The target is a DUF4258 domain-containing protein from Ectothiorhodospiraceae, and the sequence shown may be a single domain of it. The binder is an 88-residue minibinder. All structures and all effects on binding described here are computational predictions; none has been tested by experiment.

Target sequence: MTKDGIGHPLGRGDATRLIHELARNADVTRIFSGHARQRMVERQVHADWVDQVLREGHVDQVRQENGSWRYRVVHVDPWGRTAVVTAIPDPLHLVIVTVTRSE

Starting design: QEYWIEIYPPPKNGKPPNYFVFPADEKELNFTPEGLKKLRKAVSEMREVLLKLENYSEEELKKAMEEMAKILKKYGYSSEGLKPYPRR

Predicted starting complex, target first:
């Protein structure tokens, strides 16, 4: 058993299930990039809404950037579509790389 | 490059109480297995401090912040940006 326990890349379905689990696990540490926090301010996305996207959204994009796999989670609400790009370095850490909102 | 780490206490009455954040730059936080293990230990110790809070009074929060600041310094993180963040 490896220390990270995650075989990247995950398919969209597996990534969705894992991110839902991580979002609901209080022992998982959430790490926001400064870029993500700036985007949240600019687009008026609160941390609670990011939590909702992670818990109830689905992964629509799997992409490798800068040596790590990134999973874009999307959620649709009455005001538009919110996307949260994540990285998962191990089962106890969830990185929010950026947040975008359309519409 | 700067990162912000959330520290969540366990929820009470189905709702989480205030949570806390602290900043760390690339020198303080790295994504090697060793760096993440250190972060997990620091966050775990700070979460244990928050687990002892009963009412989140101003006095309890001040004491918890002081204890968490000591933990941050112990693990090589700056404590100057540690702050409570109210639930929405």
């Amino acid at each position: 058993m490896t220390k990270d326990g995650i075989g990247h890349p995950l398919g969209r379905g597996d990534a969705t299930r894992l991110i839902h689990e991580l979002a609901r696990n209080a022992d998982v540490t959430r790490i926001f990039s400064g870029h993500a926090r700036q985007r949240m301010v600019e687009r008026q996305v609160h941390a609670d809404w990011v939590d909702q996207v992670l818990r109830e959204g689905h992964v629509d994009q799997v992409r490798q950037e800068n040596g790590s796999w990134r999973y874009r989670v999307v959620h649709v609400d009455p005001w538009g579509r919110t996307a949260v790009v994540t990285a998962i370095p191990d089962p106890l850490h969830l990185v929010i790389v950026t947040v975008t909102r359309s519409e | 490059q700067e990162y912000w780490i959330e520290i969540y206490p366990p929820p009470k009455n189905g709702k989480p109480p205030n949570y806390f954040v602290f900043p760390a730059d690339e020198k303080e936080l790295n994504f090697t297995p060793e760096g993440l293990k250190k972060l997990r230990k620091a966050v775990s110790e700070m979460r244990e401090v928050l687990l002892k809070l009963e009412n989140y009074s101003e006095e309890e929060l001040k004491k918890a912040m002081e204890e968490m600041a000591k933990i941050l310094k112990k693990y090589g993180y700056s404590s100057e940006g540690l702050k409570p963040y109210p639930r929405r």

In its modelled pose, the starting design lays its first strand along a strand of the target. The backbones of binder residues Glu2, Trp4 and Glu6 hydrogen-bond with those of the target's Gly34, Phe32 and Arg30. Between these, Tyr3 rests against the target's Ile31 and Ser33, and Ile5 against Ile31. Trp4 also lies against the target's Arg37, and Glu6 against Arg30 and Phe32. The binder's first helix adds Leu36, which touches Pro89 and His93 of the target, Leu39, which touches Ile31, and Arg40, which touches Leu92. Phe31, in the loop before that helix, meets the target's Val95, and Arg88, near the binder's C-terminus, lies against Asp48. This is the first working design, and each design below is compared with the working design of its moment.

The first design carries two substitutions, glutamate 2 to arginine and threonine 32 to serine. Glu2 sits on the first strand and pairs through its backbone with the target's Gly34; Thr32, in the loop before the first helix, has no lasting contact with the target. Binding to the target after the two substitutions is predicted to be improved, tentatively. Arg2 keeps the same backbone pairing, and Ser32 is as free of the target as threonine was. The contacts therefore do not explain the gain, and the pair cannot be separated. Both substitutions enter the working design.

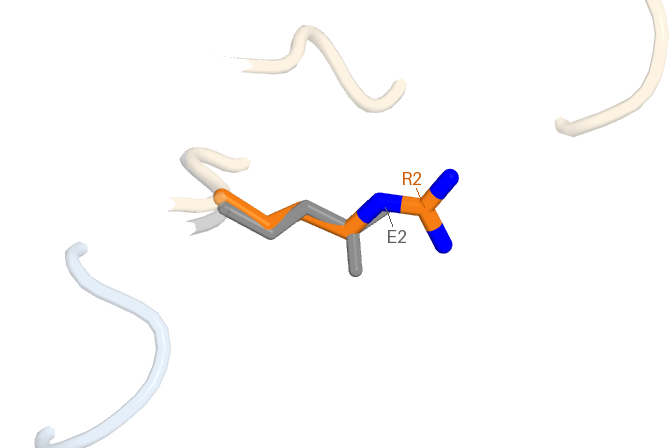
Glutamate 2 to arginine on the binder's first strand, with the old side chain in gray and the new one in orange; no target residue, which would be blue, is close enough to be drawn. These views use one predicted model apiece and draw its polar contacts as dashes; some don't hold up in repeat predictions, and the text doesn't count them.

The next design changes arginine 47 to isoleucine. Arg47 is on the first helix, where its side chain lies against the target's Ala26, with Asp27 close by. The substitution is predicted to weaken affinity for the target. Ile47 makes no lasting contact. A likely reason is that isoleucine, being uncharged and nonpolar, has nothing to offer an acidic neighbour such as Asp27. The working design keeps arginine.

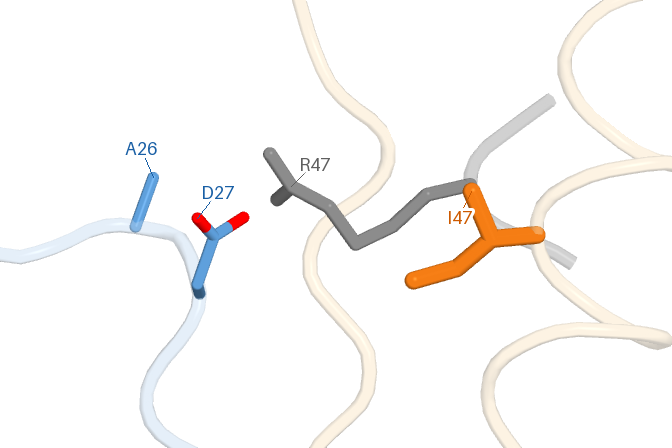
Arginine 47 to isoleucine on the first helix, with the target's Ala26 and Asp27.

In the following design, valine 21 becomes leucine. Val21 is on the binder's second strand and only grazes the target's Arg37. The leucine variant binds the target about equally, probably. Leu21 does reach Arg37 more fully, and Glu6 gains a salt bridge with the target's Arg30, yet neither shows up as a predicted benefit. Perhaps a slightly larger nonpolar side chain adds little beside a charged arginine. Valine stays.

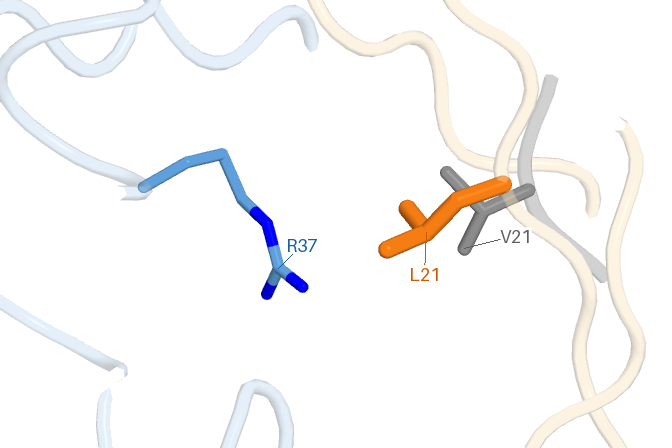
Valine 21 to leucine on the second strand, with the target's Arg37.

Another design replaces glutamate 6 with glutamine. Glu6, on the first strand, pairs through its backbone with the target's Arg30 and lies against Phe32. There is reason to expect that glutamate 6 to glutamine makes binding to the target stronger. The backbone pairing remains, and Gln6 now touches both Arg30 and Phe32. Nearby, the binder's Tyr8 comes to rest against Ala26 and Arg30 and hydrogen-bonds to the target's Asp51. Glutamine stays polar but drops the negative charge, which may suit a patch that includes Asp51. Gln6 is carried forward.

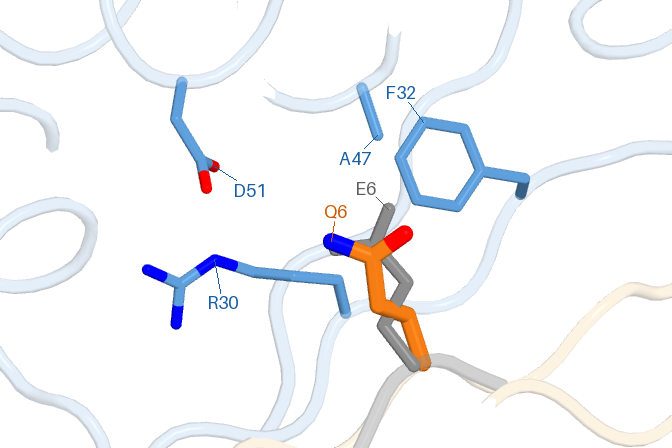
Glutamate 6 to glutamine on the first strand, with the target's Arg30, Phe32, Ala47 and Asp51.

That tyrosine is then itself exchanged, tyrosine 8 to glutamate. Tyr8 is in the loop after the first strand, touching the target's Ala26 and Arg30 and hydrogen-bonded to Asp51. By prediction, the variant is no different from the working design in binding. Glu8 makes no lasting contact of its own, and the model also loses Gln6's contact with Arg30 and a hydrogen bond from Asn18 to Asp48. In return, Tyr85 hydrogen-bonds to the target's Arg37, and the backbone of Arg88 to Asp48. These gains may offset the losses. The working design retains tyrosine.

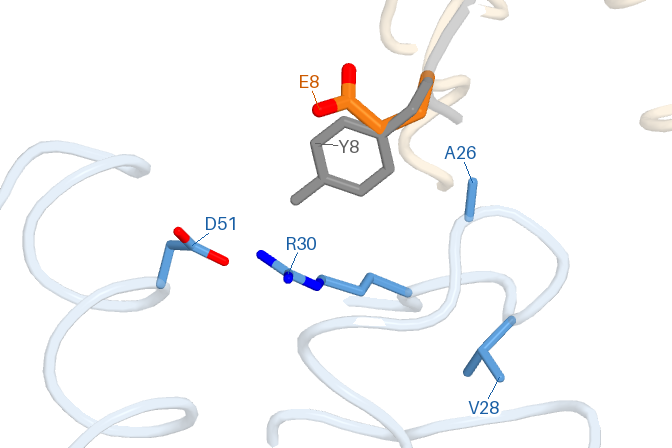
Tyrosine 8 to glutamate in the loop after the first strand, with the target's Ala26, Val28, Arg30 and Asp51.

Two nonpolar residues change together in the next design: isoleucine 5 to asparagine and phenylalanine 31 to arginine. Ile5, on the first strand, and Phe31, in the loop before the first helix, both rest against the target's Ile31. Binding to the target after this pair is predicted to be greatly reduced, tentatively. The model no longer places the binder reliably, so there are no new contacts to read. Putting a polar and a charged side chain against a greasy isoleucine is a plausible cause, but the two effects cannot be told apart. Neither substitution is kept.

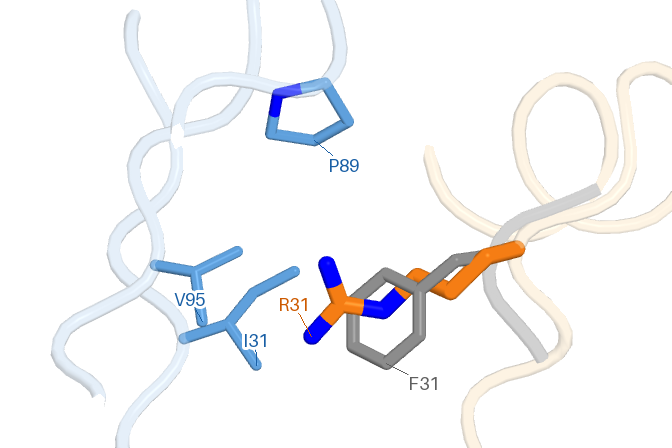
Phenylalanine 31 to arginine, with the variant laid onto the earlier design's pose beside the target's Ile31, Pro89 and Val95.

Arginine 40 to proline comes next. Arg40 is on the first helix; its side chain hydrogen-bonds to the backbone of the target's Asp27 and lies along Leu92. The substitution is expected to weaken affinity for the target severely. The whole pose shifts: Pro40 now touches Pro89 and His93, with a backbone hydrogen bond to His93, while the contacts of Gln6 with Arg30, Tyr8 with Ala26 and Asn18 with Asp48 disappear. Proline tends to disrupt helices and lacks arginine's long, polar reach, either of which could be responsible. Arg40 remains.

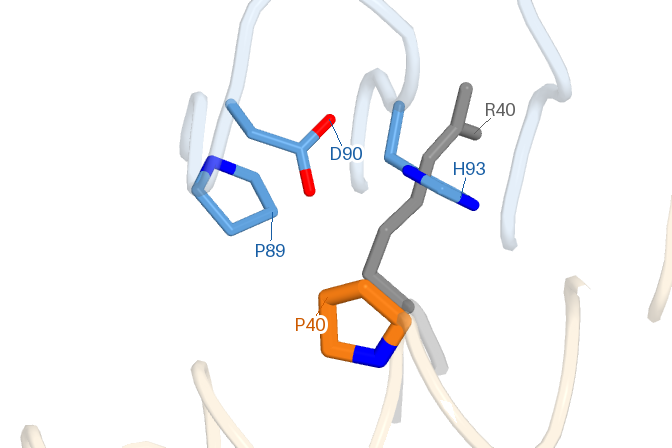
Arginine 40 to proline on the first helix, with the old binder laid onto the new pose beside the target's Pro89, Asp90 and His93.

The following design combines tryptophan 4 to tyrosine with glutamine 6 to glutamate, the latter restoring the starting residue. Trp4 pairs through its backbone with the target's Phe32 and covers Arg37; Gln6 pairs with Arg30 and touches Arg30 and Phe32. The double variant binds the target about equally, probably. Tyr4 keeps the pairing and touches Gly34 as well as Arg37. Glu6 keeps its pairing but only touches Phe32, and Tyr8 loses its contacts with Ala26, Arg30 and Asp51. Tyrosine is still aromatic, which may be why it serves at position 4, though a gain at one site could be hiding a loss at the other. Trp4 and Gln6 stay.

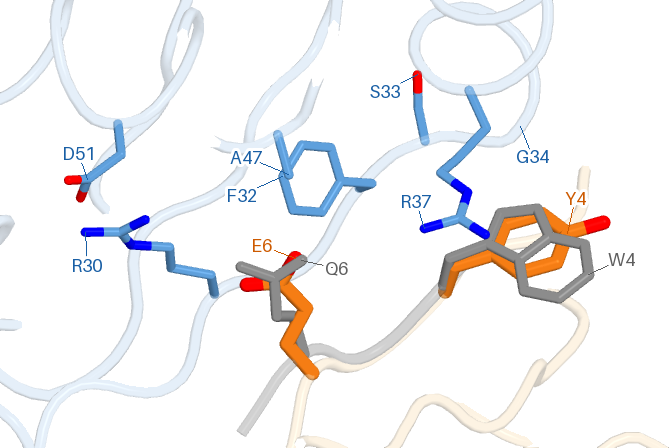
Tryptophan 4 to tyrosine and glutamine 6 to glutamate on the first strand, with the target's Arg30, Phe32, Ser33, Gly34, Arg37, Ala47 and Asp51.

Tyrosine 3 to arginine and leucine 39 to glutamate are made together in another design. Tyr3, on the first strand, lies against the target's Ile31 and Ser33; Leu39, on the first helix, also meets Ile31. There is reason to expect that the pair makes binding to the target much weaker. Arg3 merely skims Phe32. Glu39 finds hydrogen bonds to Thr29 and His93, but these do not rescue the prediction. Both changes put charge where nonpolar surface met Ile31, a likely cause, although the share of each is unknown. The working design is unchanged.

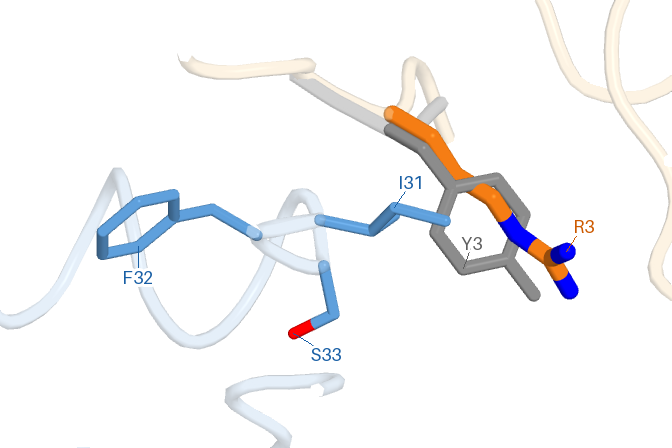
Tyrosine 3 to arginine on the first strand, with the target's Ile31, Phe32 and Ser33.

Position 47 returns with arginine 47 to histidine. In the current working design, Arg47 forms a salt bridge with the target's Asp27. The histidine variant is predicted to be no different from the working design in binding. His47 makes only slight contact with Asp27. Unlike isoleucine, histidine is polar and can carry a positive charge, which may be enough beside an aspartate. Arginine is kept.

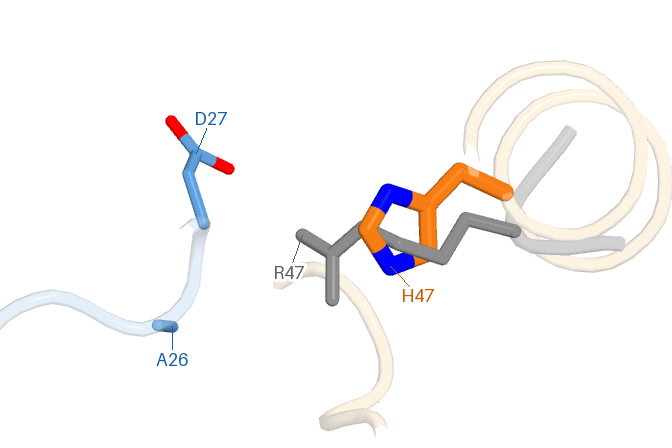
Arginine 47 to histidine on the first helix, with the target's Ala26 and Asp27.

The next design changes leucine 36 to glutamine and arginine 40 to glutamine. Leu36, on the first helix, covers the target's Pro89 and His93; Arg40 hydrogen-bonds to the backbone of Asp27 and touches Leu92. Binding to the target after both substitutions is predicted to be reduced, tentatively. Gln36 hydrogen-bonds to Asp90 and still touches His93, but leaves Pro89; Gln40 hydrogen-bonds to Thr29 instead of Asp27. New contacts from Arg87 and Arg88 to Asp48 do not make up the difference. Less nonpolar cover at 36 and a lost positive charge at 40 could each contribute. Neither glutamine is retained.

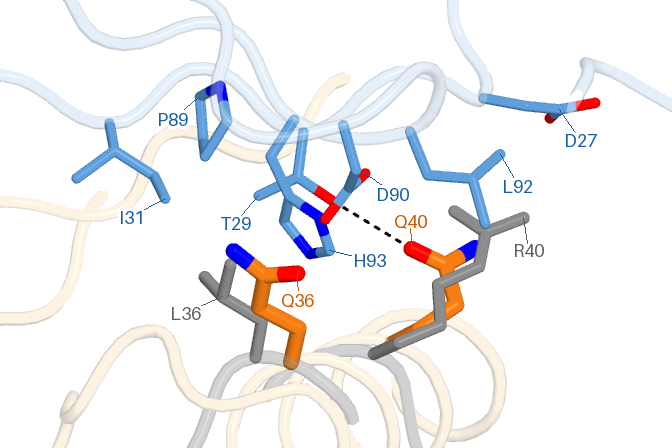
Leucine 36 to glutamine and arginine 40 to glutamine on the first helix, with the target's Asp27, Thr29, Ile31, Pro89, Asp90, Leu92 and His93.

Leucine 36 to arginine examines that position alone, starting from the same contacts with Pro89 and His93. The substitution probably weakens affinity for the target. This is so even though Arg36 touches Pro89, Asp90 and His93, forms a salt bridge with Asp90 and gains a backbone hydrogen bond to His93. The new charge pair perhaps does not repay the loss of a compact nonpolar side chain. Leu36 stays.

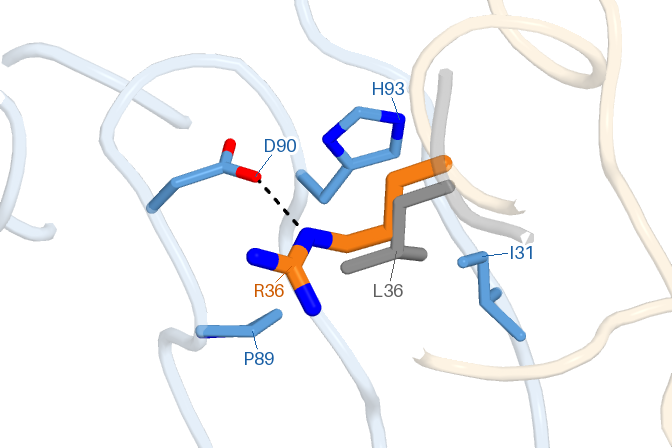
Leucine 36 to arginine on the first helix, with the target's Ile31, Pro89, Asp90 and His93.

At the N-terminus, glutamine 1 becomes asparagine. Gln1 has only a glancing contact with the target's Ser33. The asparagine variant binds the target about equally, probably. Asn1, a shorter side chain of the same polar kind, loses even that touch, so there was probably little to lose. Gln1 remains.

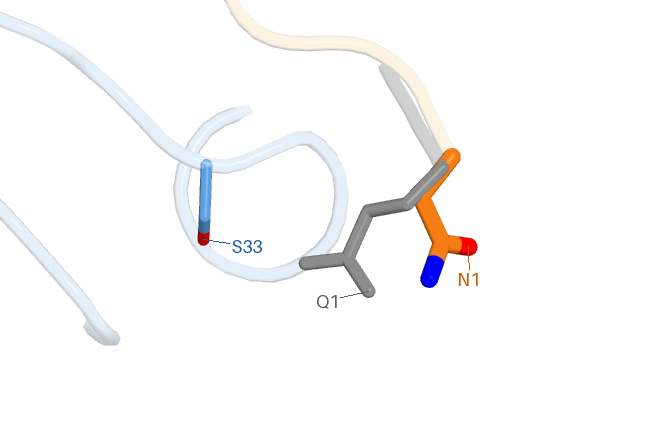
Glutamine 1 to asparagine at the N-terminus, with the target's Ser33.

Lysine 38 to arginine is a substitution on the first helix at a residue that makes no lasting contact with the target. There is reason to expect that it makes binding to the target neither stronger nor weaker. Arg38 is equally clear of the target and keeps the positive charge, which fits the flat result. Lysine is kept.

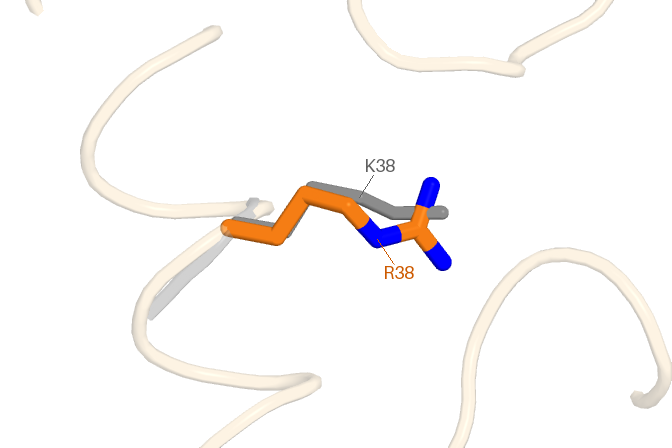
Lysine 38 to arginine on the first helix, with no target residue close enough to be drawn.

Another pair joins glutamine 1 to arginine with leucine 39 to proline. Gln1 still only brushes Ser33, while Leu39 rests against the target's Ile31. The double variant is predicted to be a far weaker binder than the working design. Neither new residue holds a lasting contact; Arg40 gains one with His93, and Arg88 loses one with His46. A proline within the helix may well disturb it, besides removing leucine's nonpolar contact, but the pair is not resolved. Both positions keep their earlier residues.

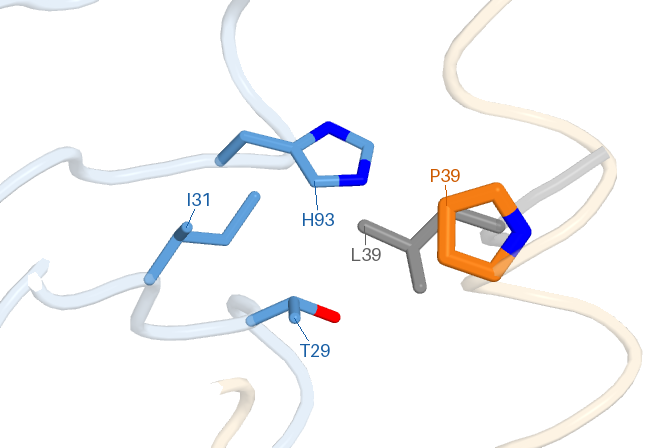
Leucine 39 to proline on the first helix, with the target's Thr29, Ile31 and His93.

Lysine 37 to glutamate reverses a charge on the first helix, at a residue without lasting contact with the target. Binding to the target after this substitution is predicted to be improved, tentatively. Glu37 does not touch the target either. Around it, the backbone of Leu36 hydrogen-bonds to His93, Leu39 reaches Thr29 and Arg47 reaches Ala26, while Gln6 leaves Arg30, Tyr8 leaves Ala26 and Asn18 loses its bond to Asp48. These mixed shifts do not clearly explain the gain. Glu37 joins the working design.

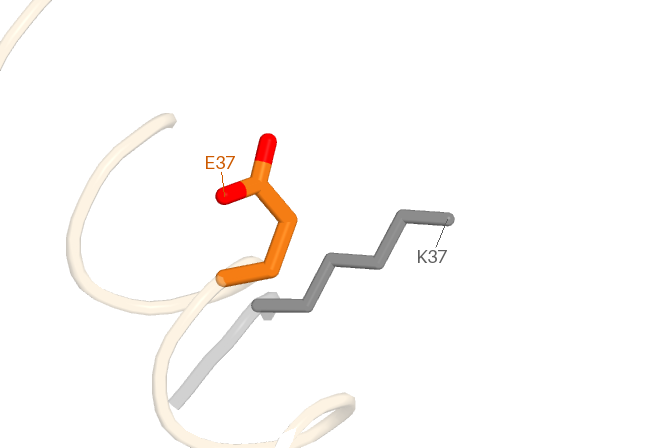
Lysine 37 to glutamate on the first helix, with no target residue close enough to be drawn.

Tyrosine 3 to serine changes the first strand alone, where Tyr3 covers the target's Ile31 and Ser33. The substitution is predicted to weaken affinity for the target by a large margin. Ser3 touches only Ser33. Arg2 loses its backbone pairing with Gly34 and hydrogen-bonds through its backbone to Arg37 instead, and contacts from Pro86 to His46 and from Arg87 to Asp48 are lost. Serine is probably too small and too polar to replace the aromatic ring over Ile31. Tyr3 stays.

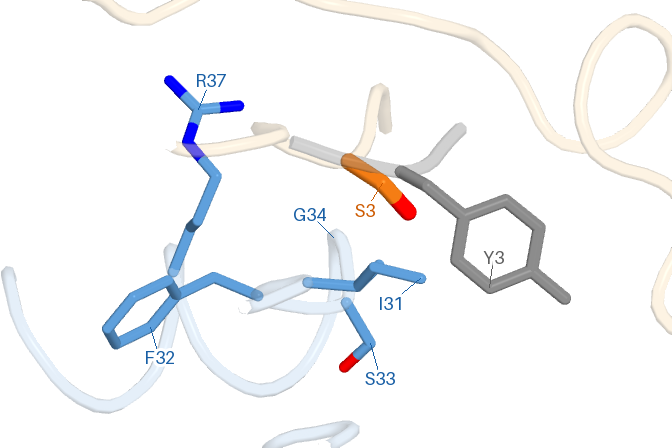
Tyrosine 3 to serine on the first strand, with the target's Ile31, Phe32, Ser33, Gly34 and Arg37.

The best design overall is therefore the one with Arg2, Gln6, Ser32 and Glu37, predicted to bind far better than the starting design.

Final design: QRYWIQIYPPPKNGKPPNYFVFPADEKELNFSPEGLEKLRKAVSEMREVLLKLENYSEEELKKAMEEMAKILKKYGYSSEGLKPYPRR

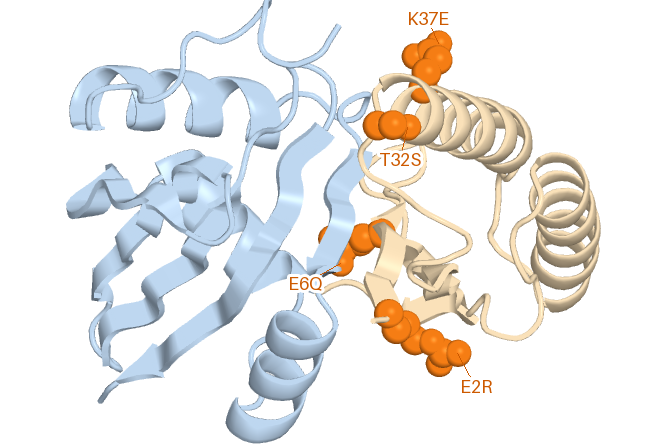
The whole final complex, with the target in pale blue, the binder in pale orange and the side chains that differ from the starting design as orange spheres.

Taken together, the predictions favor a binder that pairs its first strand with the target's strand from Arg30 to Gly34 and sets a helix against Ile31, Pro89, Leu92 and His93. Position 3 calls for a large aromatic side chain over Ile31; serine alone is costly there, and arginine fails in company with a change at 39. Position 36 favors leucine against Pro89 and His93, since arginine is worse despite its salt bridge. Positions 5, 31 and 39 appear to need nonpolar side chains facing Ile31, though each was changed only as part of a pair. Position 4 seems to accept tryptophan or tyrosine, with the same reservation. At position 6, neutral glutamine is favored over glutamate, less surely once position 4 also changes.

Near the target's Asp27, position 47 suits arginine or histidine but not isoleucine, and position 40 favors arginine. Proline at 40 is strongly disfavored, and proline at 39 appears only in a poor pair, so proline is best avoided in this helix. Position 37 favors glutamate for reasons the contacts leave open, and the benefit of Arg2 with Ser32 is likewise unexplained and shared. Positions 1, 8, 21 and 38 tolerate the single changes described, which suggests that they offer more freedom than the nonpolar core of the interface.